Scientist: The target is a phage terminase large subunit C-terminal domain-containing protein: MRDTNPTAYRHEYLGEVVGSGTQVFENLRLEPIPDAAKRSFERLLHGVDWGWYPDPWAYNGCSYDAARRTLYIYDEATRLRTSNADTAALLREKGVCSDPDREEYLTADSAEEKSCGDYRALGLPCRAAEKGPGSVRAGMKWLQSLACIWIDPEACPDTAREFSEYEYERDKKTGEVLEGYPDINNHHIDAVRYATNRIWKRRGA

The starting binder is a nanobody, numbered sequentially along its chain: QVQLQESGGGLVQAGGSLRLSCAASGSIVSISIITWYRQAPGKQREWVATMFTSGITAYASSVEGRFTLSRDNAKNTVYLQMNSLKPEDTAVYYCNLKVEIVYYWGQGTQVTVSS

The two are predicted to dock like this:
């Protein structure tokens, strides 16, 4: 088994500073997820970040292995200018929440209650993320704390890009790295935070 | 509309090198994700390597240390430098580029590595 942060990118930079020191996620593994690993997934987690244009609608499918503290990100979809009926149809075609032997939910931003209601009317078990002050920070800290975030770059190229390129904001005058999580280029990151919301919100992840 | 033209494939002996090129033409606004895939006869397409806008790269474990992605933004061309080639690398290699929100595919270029 590779160490806690095994990626091809990280191995290429072992003789130098890995990243710029401004990257939010230092625990990424970008490789296809083996079929054997997917067959062992016990709980599937589904998240949606609502959007239309220019901010897209974003979906991610995940599974969490608590024993290894590894989050597998195995599926994504990204759409612009696409109705709730059409994105729901897409999710049904993917088989999202369709396994009768599993109790699965699709978790989405609570600010769009009507969109979540549309999904329920269309037969998807959509629920709102549990939110409160500091929820973004709590979710991001939990993701950063994992031993590994394993993103399949063939299945999830948009998600792989977002996580890999997500950096802390810099002060415009001094160039100093600022604390906080910029609200840019984070649509799949948000979908993943919603997918995993009940894990980090309820402690015991 | 964007068109992709791959080149640089061919026959090479094991241990040799090839450099594949993928030239993009047409309405090129921005290329955000560059991916190479390969497909051997009778097998599923296999992910080889990805490069993002920032220059961050990731490689399949089977090619890491032997293959290197690069690009020339002035020519809208991306490259896959393949060193220490093995017979197992024999495949049709495809480039795939995300331009704006659309993914475009090249036609493929054959790489054959003889033992």
């Amino acid at each position: 088994m590779r160490d806690t942060n095994p990626t091809a990118y990280r191995h290429e930079y072992l003789g130098e500073v890995v990243g710029s020191g401004t990257q939010v996620f230092e625990n990424l593994r970008l490789e296809p997820i083996p079929d054997a690993a997917k067959r062992s997934f016990e709980r599937l987690l589904h998240g949606v970040d609502w959007g239309w244009y220019p901010d897209p609608w974003a979906y991610n499918g995940c599974s969490y292995d608590a024993a290894r503290r590894t989050l597998y990100i195995y599926d994504e979809a990204t759409r612009l200018r696409t109705s709730n009926a059409d994105t729901a149809a897409l999710l049904r075609e993917k088989g999202v929440c369709s396994d009768p032997d599993r109790e699965e939910y699709l978790t989405a931003d609570s600010a769009e209650e009507k969109s979540c209601g549309d999904y329920r009317a269309l037969g998807l078990p959509c629920r709102a993320a549990e939110k409160g002050p500091g929820s973004v920070r709590a979710g991001m800290k939990w993701l950063q704390s994992l031993a590994c975030i394993w993103i399949d770059p063939e299945a999830c190229p948009d998600t792989a890009r977002e996580f890999s390129e997500y950096e802390y904001e810099r002060d415009k005058k001094t160039g100093e790295v600022l604390e906080g999580y910029p609200d840019i280029n984070n649509h799949h990151i948000d979908a993943v935070r919603y997918a995993t919301n009940r894990i980090w919100k309820r402690r015991g992840a | 509309q964007v068109q992709l033209q791959e080149s640089g494939g061919g026959l090479v002996q094991a241990g040799g090198s090839l450099r594949l090129s993928c030239a993009a033409s047409g309405s090129i606004v921005s290329i955000s994700i560059i991916t190479w895939y390969r497909q051997a006869p009778g097998k599923q397409r296999e992910w080889v390597a990805t490069m993002f806008t920032s220059g961050i790269t990731a490689y399949a474990s089977s090619v890491e240390g032997r293959f290197t992605l690069s690009r020339d933004n002035a020519k809208n061309t991306v490259y896959l430098q393949m060193n220490s080639l093995k017979p197992e690398d024999t495949a049709v290699y495809y480039c795939n580029l995300k331009v704006e929100i659309v993914y475009y595919w090249g036609q493929g270029t054959q790489v054959t590595v003889s033992s």

Colleague: All structures and binding effects here are computed predictions, not experimental measurements.

Scientist: Suppose F52W/K98A were introduced into the binder. What would happen to its binding?

Colleague: It would probably weaken greatly. In the starting design, F52 in CDR2 rests against the target's helical A160, R161, S164 and E165, while K98 in CDR3 forms a salt bridge with target D158. Tryptophan adds bulk and alanine removes the charge, but the variant cannot be placed reliably, and neither substitution can be blamed alone.

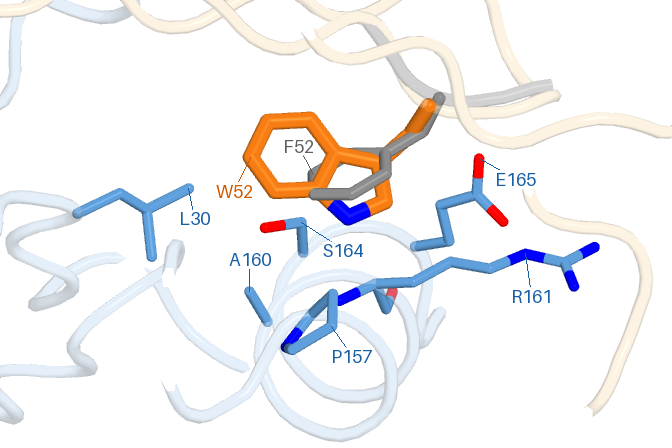
F52W overlaid on the earlier pose, with the old side chain gray, the new one orange, and target residues including A160 and R161 blue. Throughout, dashed lines are the polar contacts of just the one model drawn; the text counts only contacts that most of the models share.

Scientist: Tell me what I56F/T57V does to affinity for the target.

Colleague: It lowers predicted affinity sharply. The binder's I56, in CDR2, lies against target S164 and E165, whereas phenylalanine only grazes target V17 and L30. Position 57 makes no lasting contact either way, so I suspect the lost isoleucine packing, though this step doesn't isolate it.

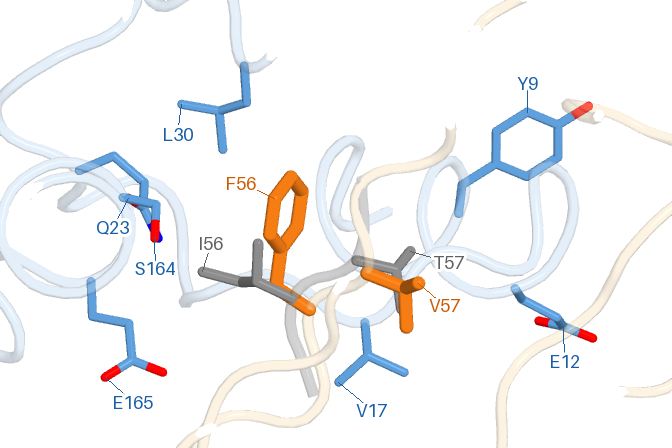
I56F/T57V, with target V17, L30, S164 and E165.

Scientist: Might the F52H variant be expected to bind more poorly?

Colleague: Yes, much poorer binding is expected, and no dependable pose emerges. Histidine keeps a ring but is smaller and more polar, so it may be less suited to covering target A160 and the hydrocarbon stretch of R161.

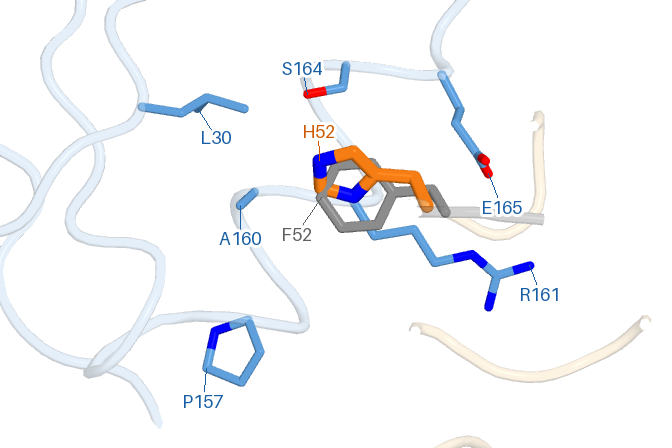
F52H overlaid on the earlier pose, beside target A160, R161, S164 and E165.

Scientist: How would you classify I56Y: enhancing, neutral or detrimental?

Colleague: Strongly detrimental to predicted affinity. Tyrosine leaves target S164 and E165 for L30, and the binder shifts. A new hydrogen bond from binder S32 to target R161 doesn't compensate. Both aromatic replacements lose isoleucine's contacts, which suggests that a ring fits poorly in its place.

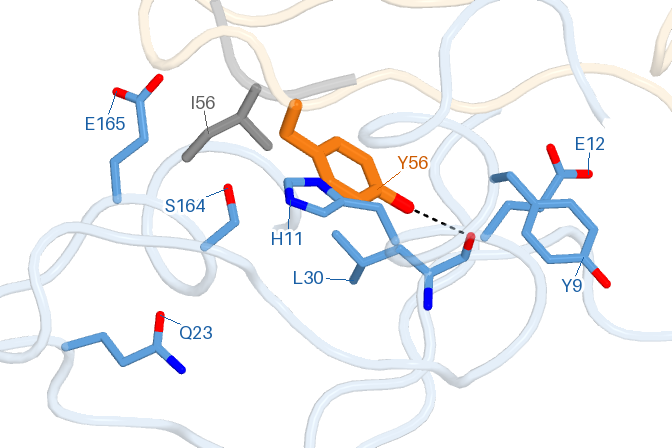
I56Y, with target L30, S164 and E165.

Scientist: Suppose we introduce S54K/I101V. What happens to binding?

Colleague: Probably little change at all. In CDR2, lysine keeps serine's backbone hydrogen bond and packing with target E165, while the other hydrogen bond now goes to that residue's backbone. No salt bridge appears. In CDR3, valine meets target L80 as isoleucine does. The pose shifts, but these contacts are similar, and the starting design remains the incumbent.

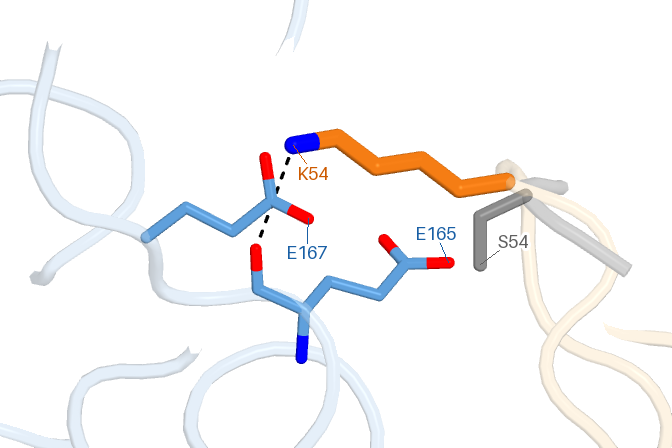
S54K, with target E165 and E167.

Scientist: What does F52K do to affinity?

Colleague: It is predicted to lower it greatly, leaving no trustworthy pose. A flexible, positive chain replaces the flat nonpolar ring beside target R161. Lost packing and charge repulsion are both plausible causes.

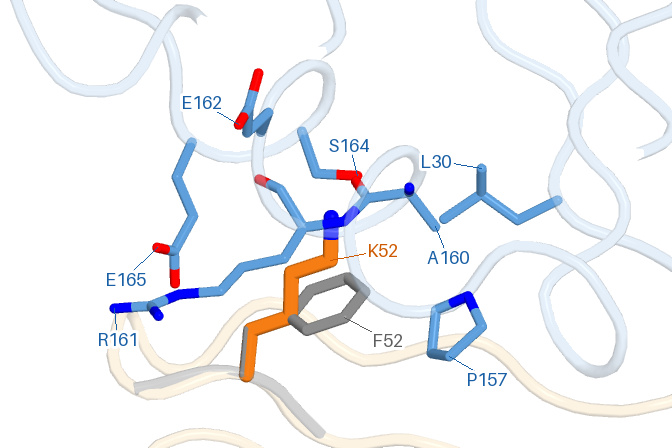
F52K overlaid on the earlier pose, near target A160, R161 and E165.

Scientist: Might V99L/I101V bind more poorly?

Colleague: No, it is predicted to bind better, and it becomes the incumbent. In CDR3, V101 now touches target T78 as well as L80, while position 99 has no steady contact before or after. The binder resettles, adding packing between its K98 and target P157. Its F52 loses target S164, and its Y103 gives up packing with P157 and a hydrogen bond to D158. The loop may sit better overall, but neither substitution is tested alone.

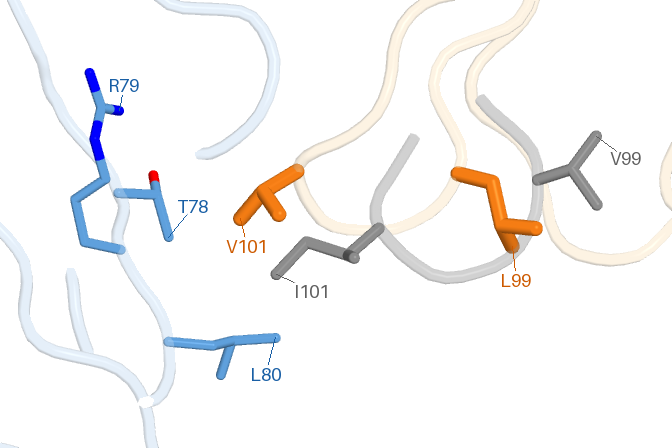
V99L/I101V, with target T78, R79 and L80.

Scientist: With those carried forward, classify the effect of A58T/E100Y.

Colleague: Very detrimental, by prediction. The binder's A58, in CDR2, sits against target L30, and its E100, in CDR3, just brushes target L80 and D158. Both replacements are larger and could crowd the interface, but without a reliable pose the cause stays open.

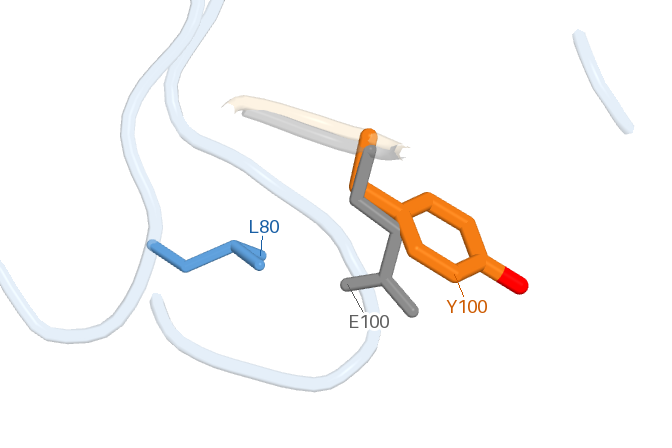
E100Y overlaid on the earlier pose, beside target L80.

Scientist: Suppose K98L goes into the incumbent. How would binding respond?

Colleague: It would probably weaken a great deal. Leucine preserves the packing against target P157 but loses the salt bridge to D158, and the pose moves. Lysine offers both a hydrocarbon stem and a charged tip, and the tip appears to matter here.

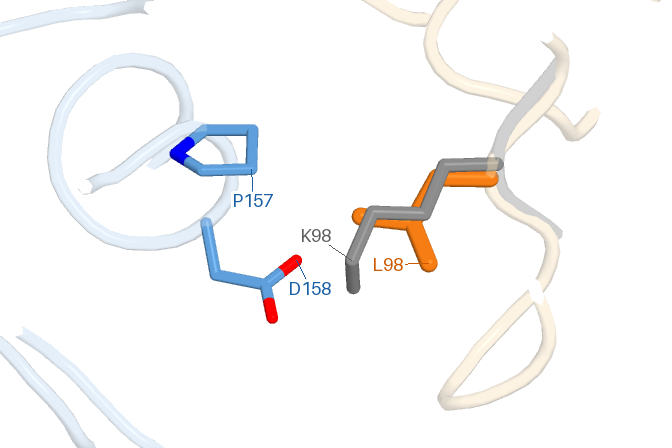
K98L, with target P157 and D158.

Scientist: Tell me what I56T does to affinity.

Colleague: It lowers modelled affinity steeply. The packing against target S164 and E165 disappears, the binder shifts, and threonine finds no steady partner. It is branched like isoleucine but shorter and polar, so this position seems to need nonpolar reach as well as the appropriate shape.

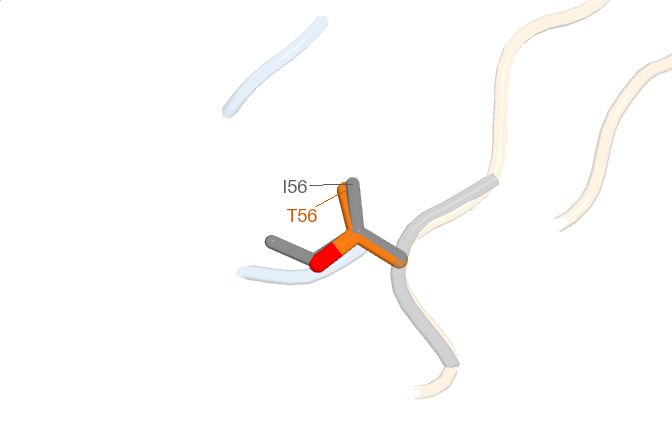
I56T, with the old binder laid onto the new pose and no target residue close enough to draw.

Scientist: Would you expect E100D/Y103F to bind more poorly?

Colleague: Yes, poorer binding is expected. Both CDR3 residues touch the target only lightly in the incumbent. The shorter aspartate still skims target D158 but no longer L80, and phenylalanine loses tyrosine's faint contact with target P157. The pose shifts too, and such marginal contacts don't fully explain the decline.

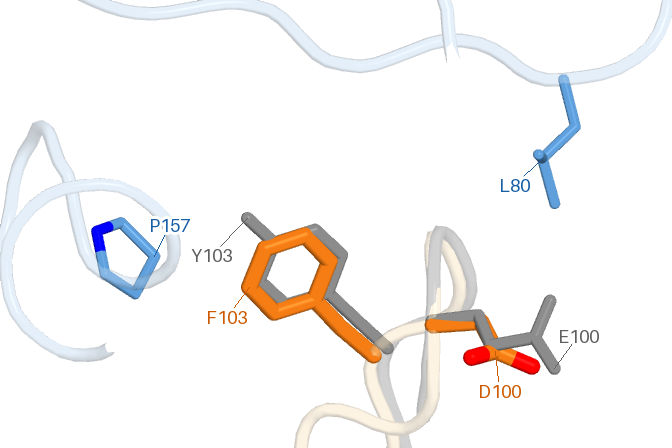
E100D/Y103F, with target L80 and P157.

Scientist: Is F52L enhancing, neutral or detrimental?

Colleague: Detrimental to predicted binding. Leucine holds on to target A160 and R161 but loses L30, which F52 reaches in the incumbent. As the binder moves, its Y37, I56 and A58 lose contact with target E154, S164 and L30, respectively. Being hydrophobic is apparently not enough, and the ring may help seat the surrounding residues.

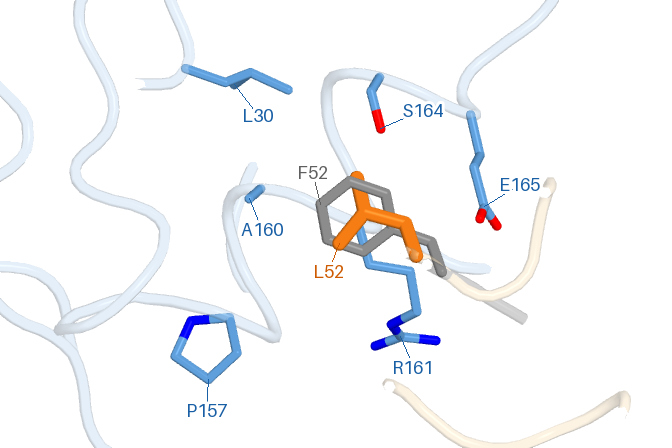
F52L, with target L30, A160 and R161.

Scientist: Suppose S54A were introduced. What would happen to binding?

Colleague: It is predicted to improve, so S54A joins the incumbent. Alanine gives up serine's side-chain hydrogen bond to target E165 but keeps the backbone bond and the packing. In the adjusted pose, binder T53 gains packing with target R161 and binder E100 with target L80, while binder I56 loses target S164. A hydroxyl must shed water to bond at an interface, so this one may contribute less than the new packing does.

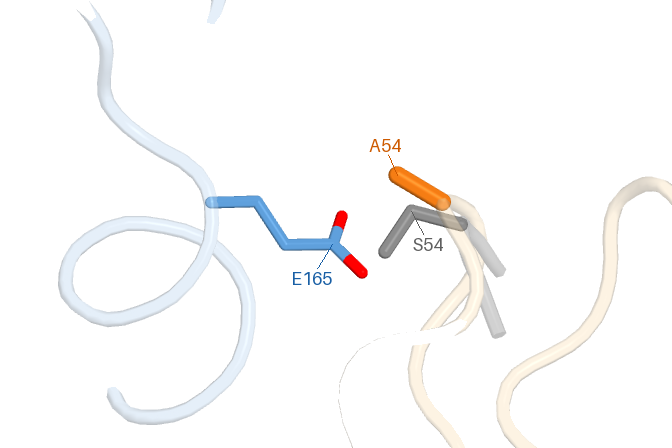
S54A, with target E165.

Scientist: On that background, might I33D/F52Y bind more poorly?

Colleague: Yes, far poorer binding is expected, with no convincing pose. The binder's I33, in CDR1, covers target P157 and R161, and its F52 meets A160, R161 and E165. Aspartate could in principle pair with arginine, but it puts a charge where nonpolar packing was, and tyrosine adds a hydroxyl nearby. This step cannot separate their effects.

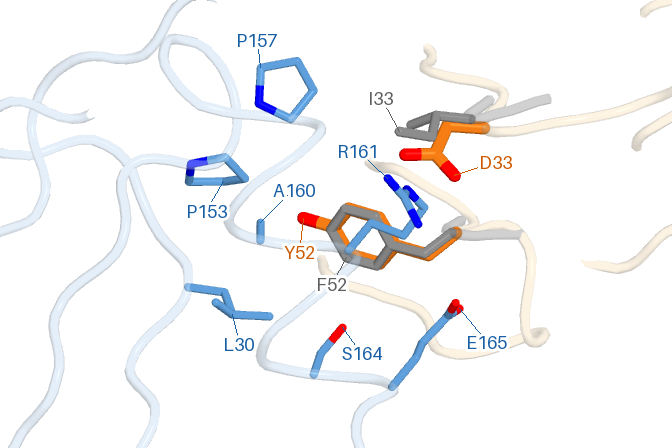
I33D/F52Y overlaid on the earlier pose, near target P157, A160, R161 and E165.

Scientist: Classify the effect of T53K/A54Q on affinity.

Colleague: Heavily detrimental in the predictions. Both CDR2 positions keep their backbone hydrogen bonds to target E165, but lysine loses threonine's additional bond to it and brings a positive charge close to target R161. The pose shifts, with binder I56 regaining target S164 and binder E100 losing target L80. Repulsion is a reasonable explanation, although the bulkier glutamine may contribute.

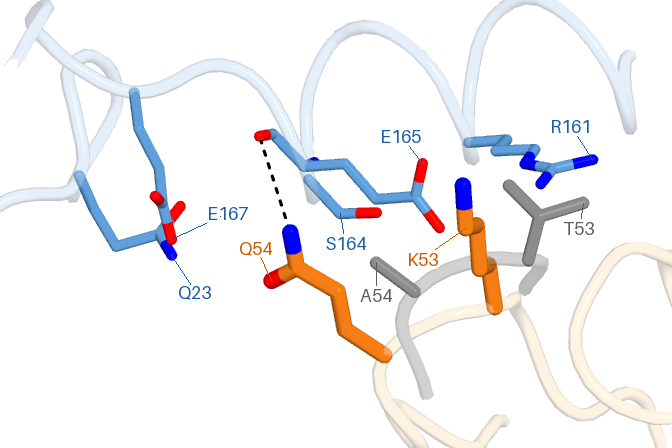
T53K/A54Q, with target R161, S164 and E165.

Scientist: Suppose F52Y is introduced alone. What happens to binding?

Colleague: It would probably weaken. Tyrosine retains target A160, R161 and E165 and even adds L30, though binder E100 loses its packing with target L80. The local contacts don't explain the drop, but burying a hydroxyl may carry a cost. The loss is milder than with I33D/F52Y, suggesting that I33D does additional harm in that pair.

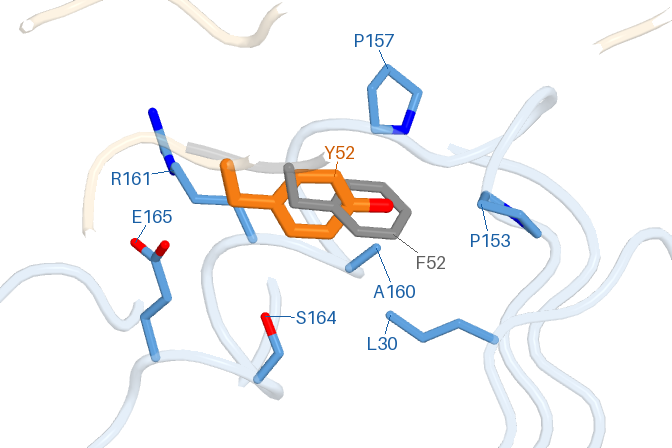
F52Y, with target L30, A160, R161 and E165.

Scientist: Which design comes out best overall?

Colleague: The one carrying S54A/V99L/I101V. It is predicted to bind far better than the starting nanobody, and its interface is modelled with confidence. Its sequence is: QVQLQESGGGLVQAGGSLRLSCAASGSIVSISIITWYRQAPGKQREWVATMFTAGITAYASSVEGRFTLSRDNAKNTVYLQMNSLKPEDTAVYYCNLKLEVVYYWGQGTQVTVSS

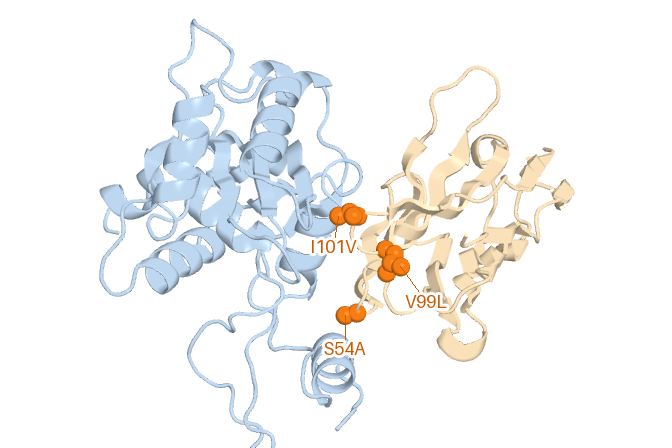
The whole complex, with the target pale blue, the binder pale orange and the S54A/V99L/I101V side chains as orange spheres.

Scientist: So what does this target want from a binder?

Colleague: The predictions favor nonpolar packing along the target's helical stretch from P157 to E165, with polar anchors at either end. On the binder, that means phenylalanine at 52, isoleucine at 56 and probably at 33, and lysine at 98 to pair with target D158. Binder positions 53 to 55 hold target E165 through backbone hydrogen bonds, with alanine preferred to serine at 54.

Around that core, the binder's framework Y37 and W47 cover the patch formed by target P32, P153 and E154, and its small A58 meets target L30. Binder L99 and V101 are favored as a pair, with the valine against target T78 and L80.

The predictions argue against replacing the binder's F52, even conservatively, putting a ring or a short polar residue at 56, or removing the charge at 98. Less certainly, because the evidence comes from paired substitutions, they disfavor an acid at 33, added bulk at 58 and 100, and a positive charge at 53 beside target R161.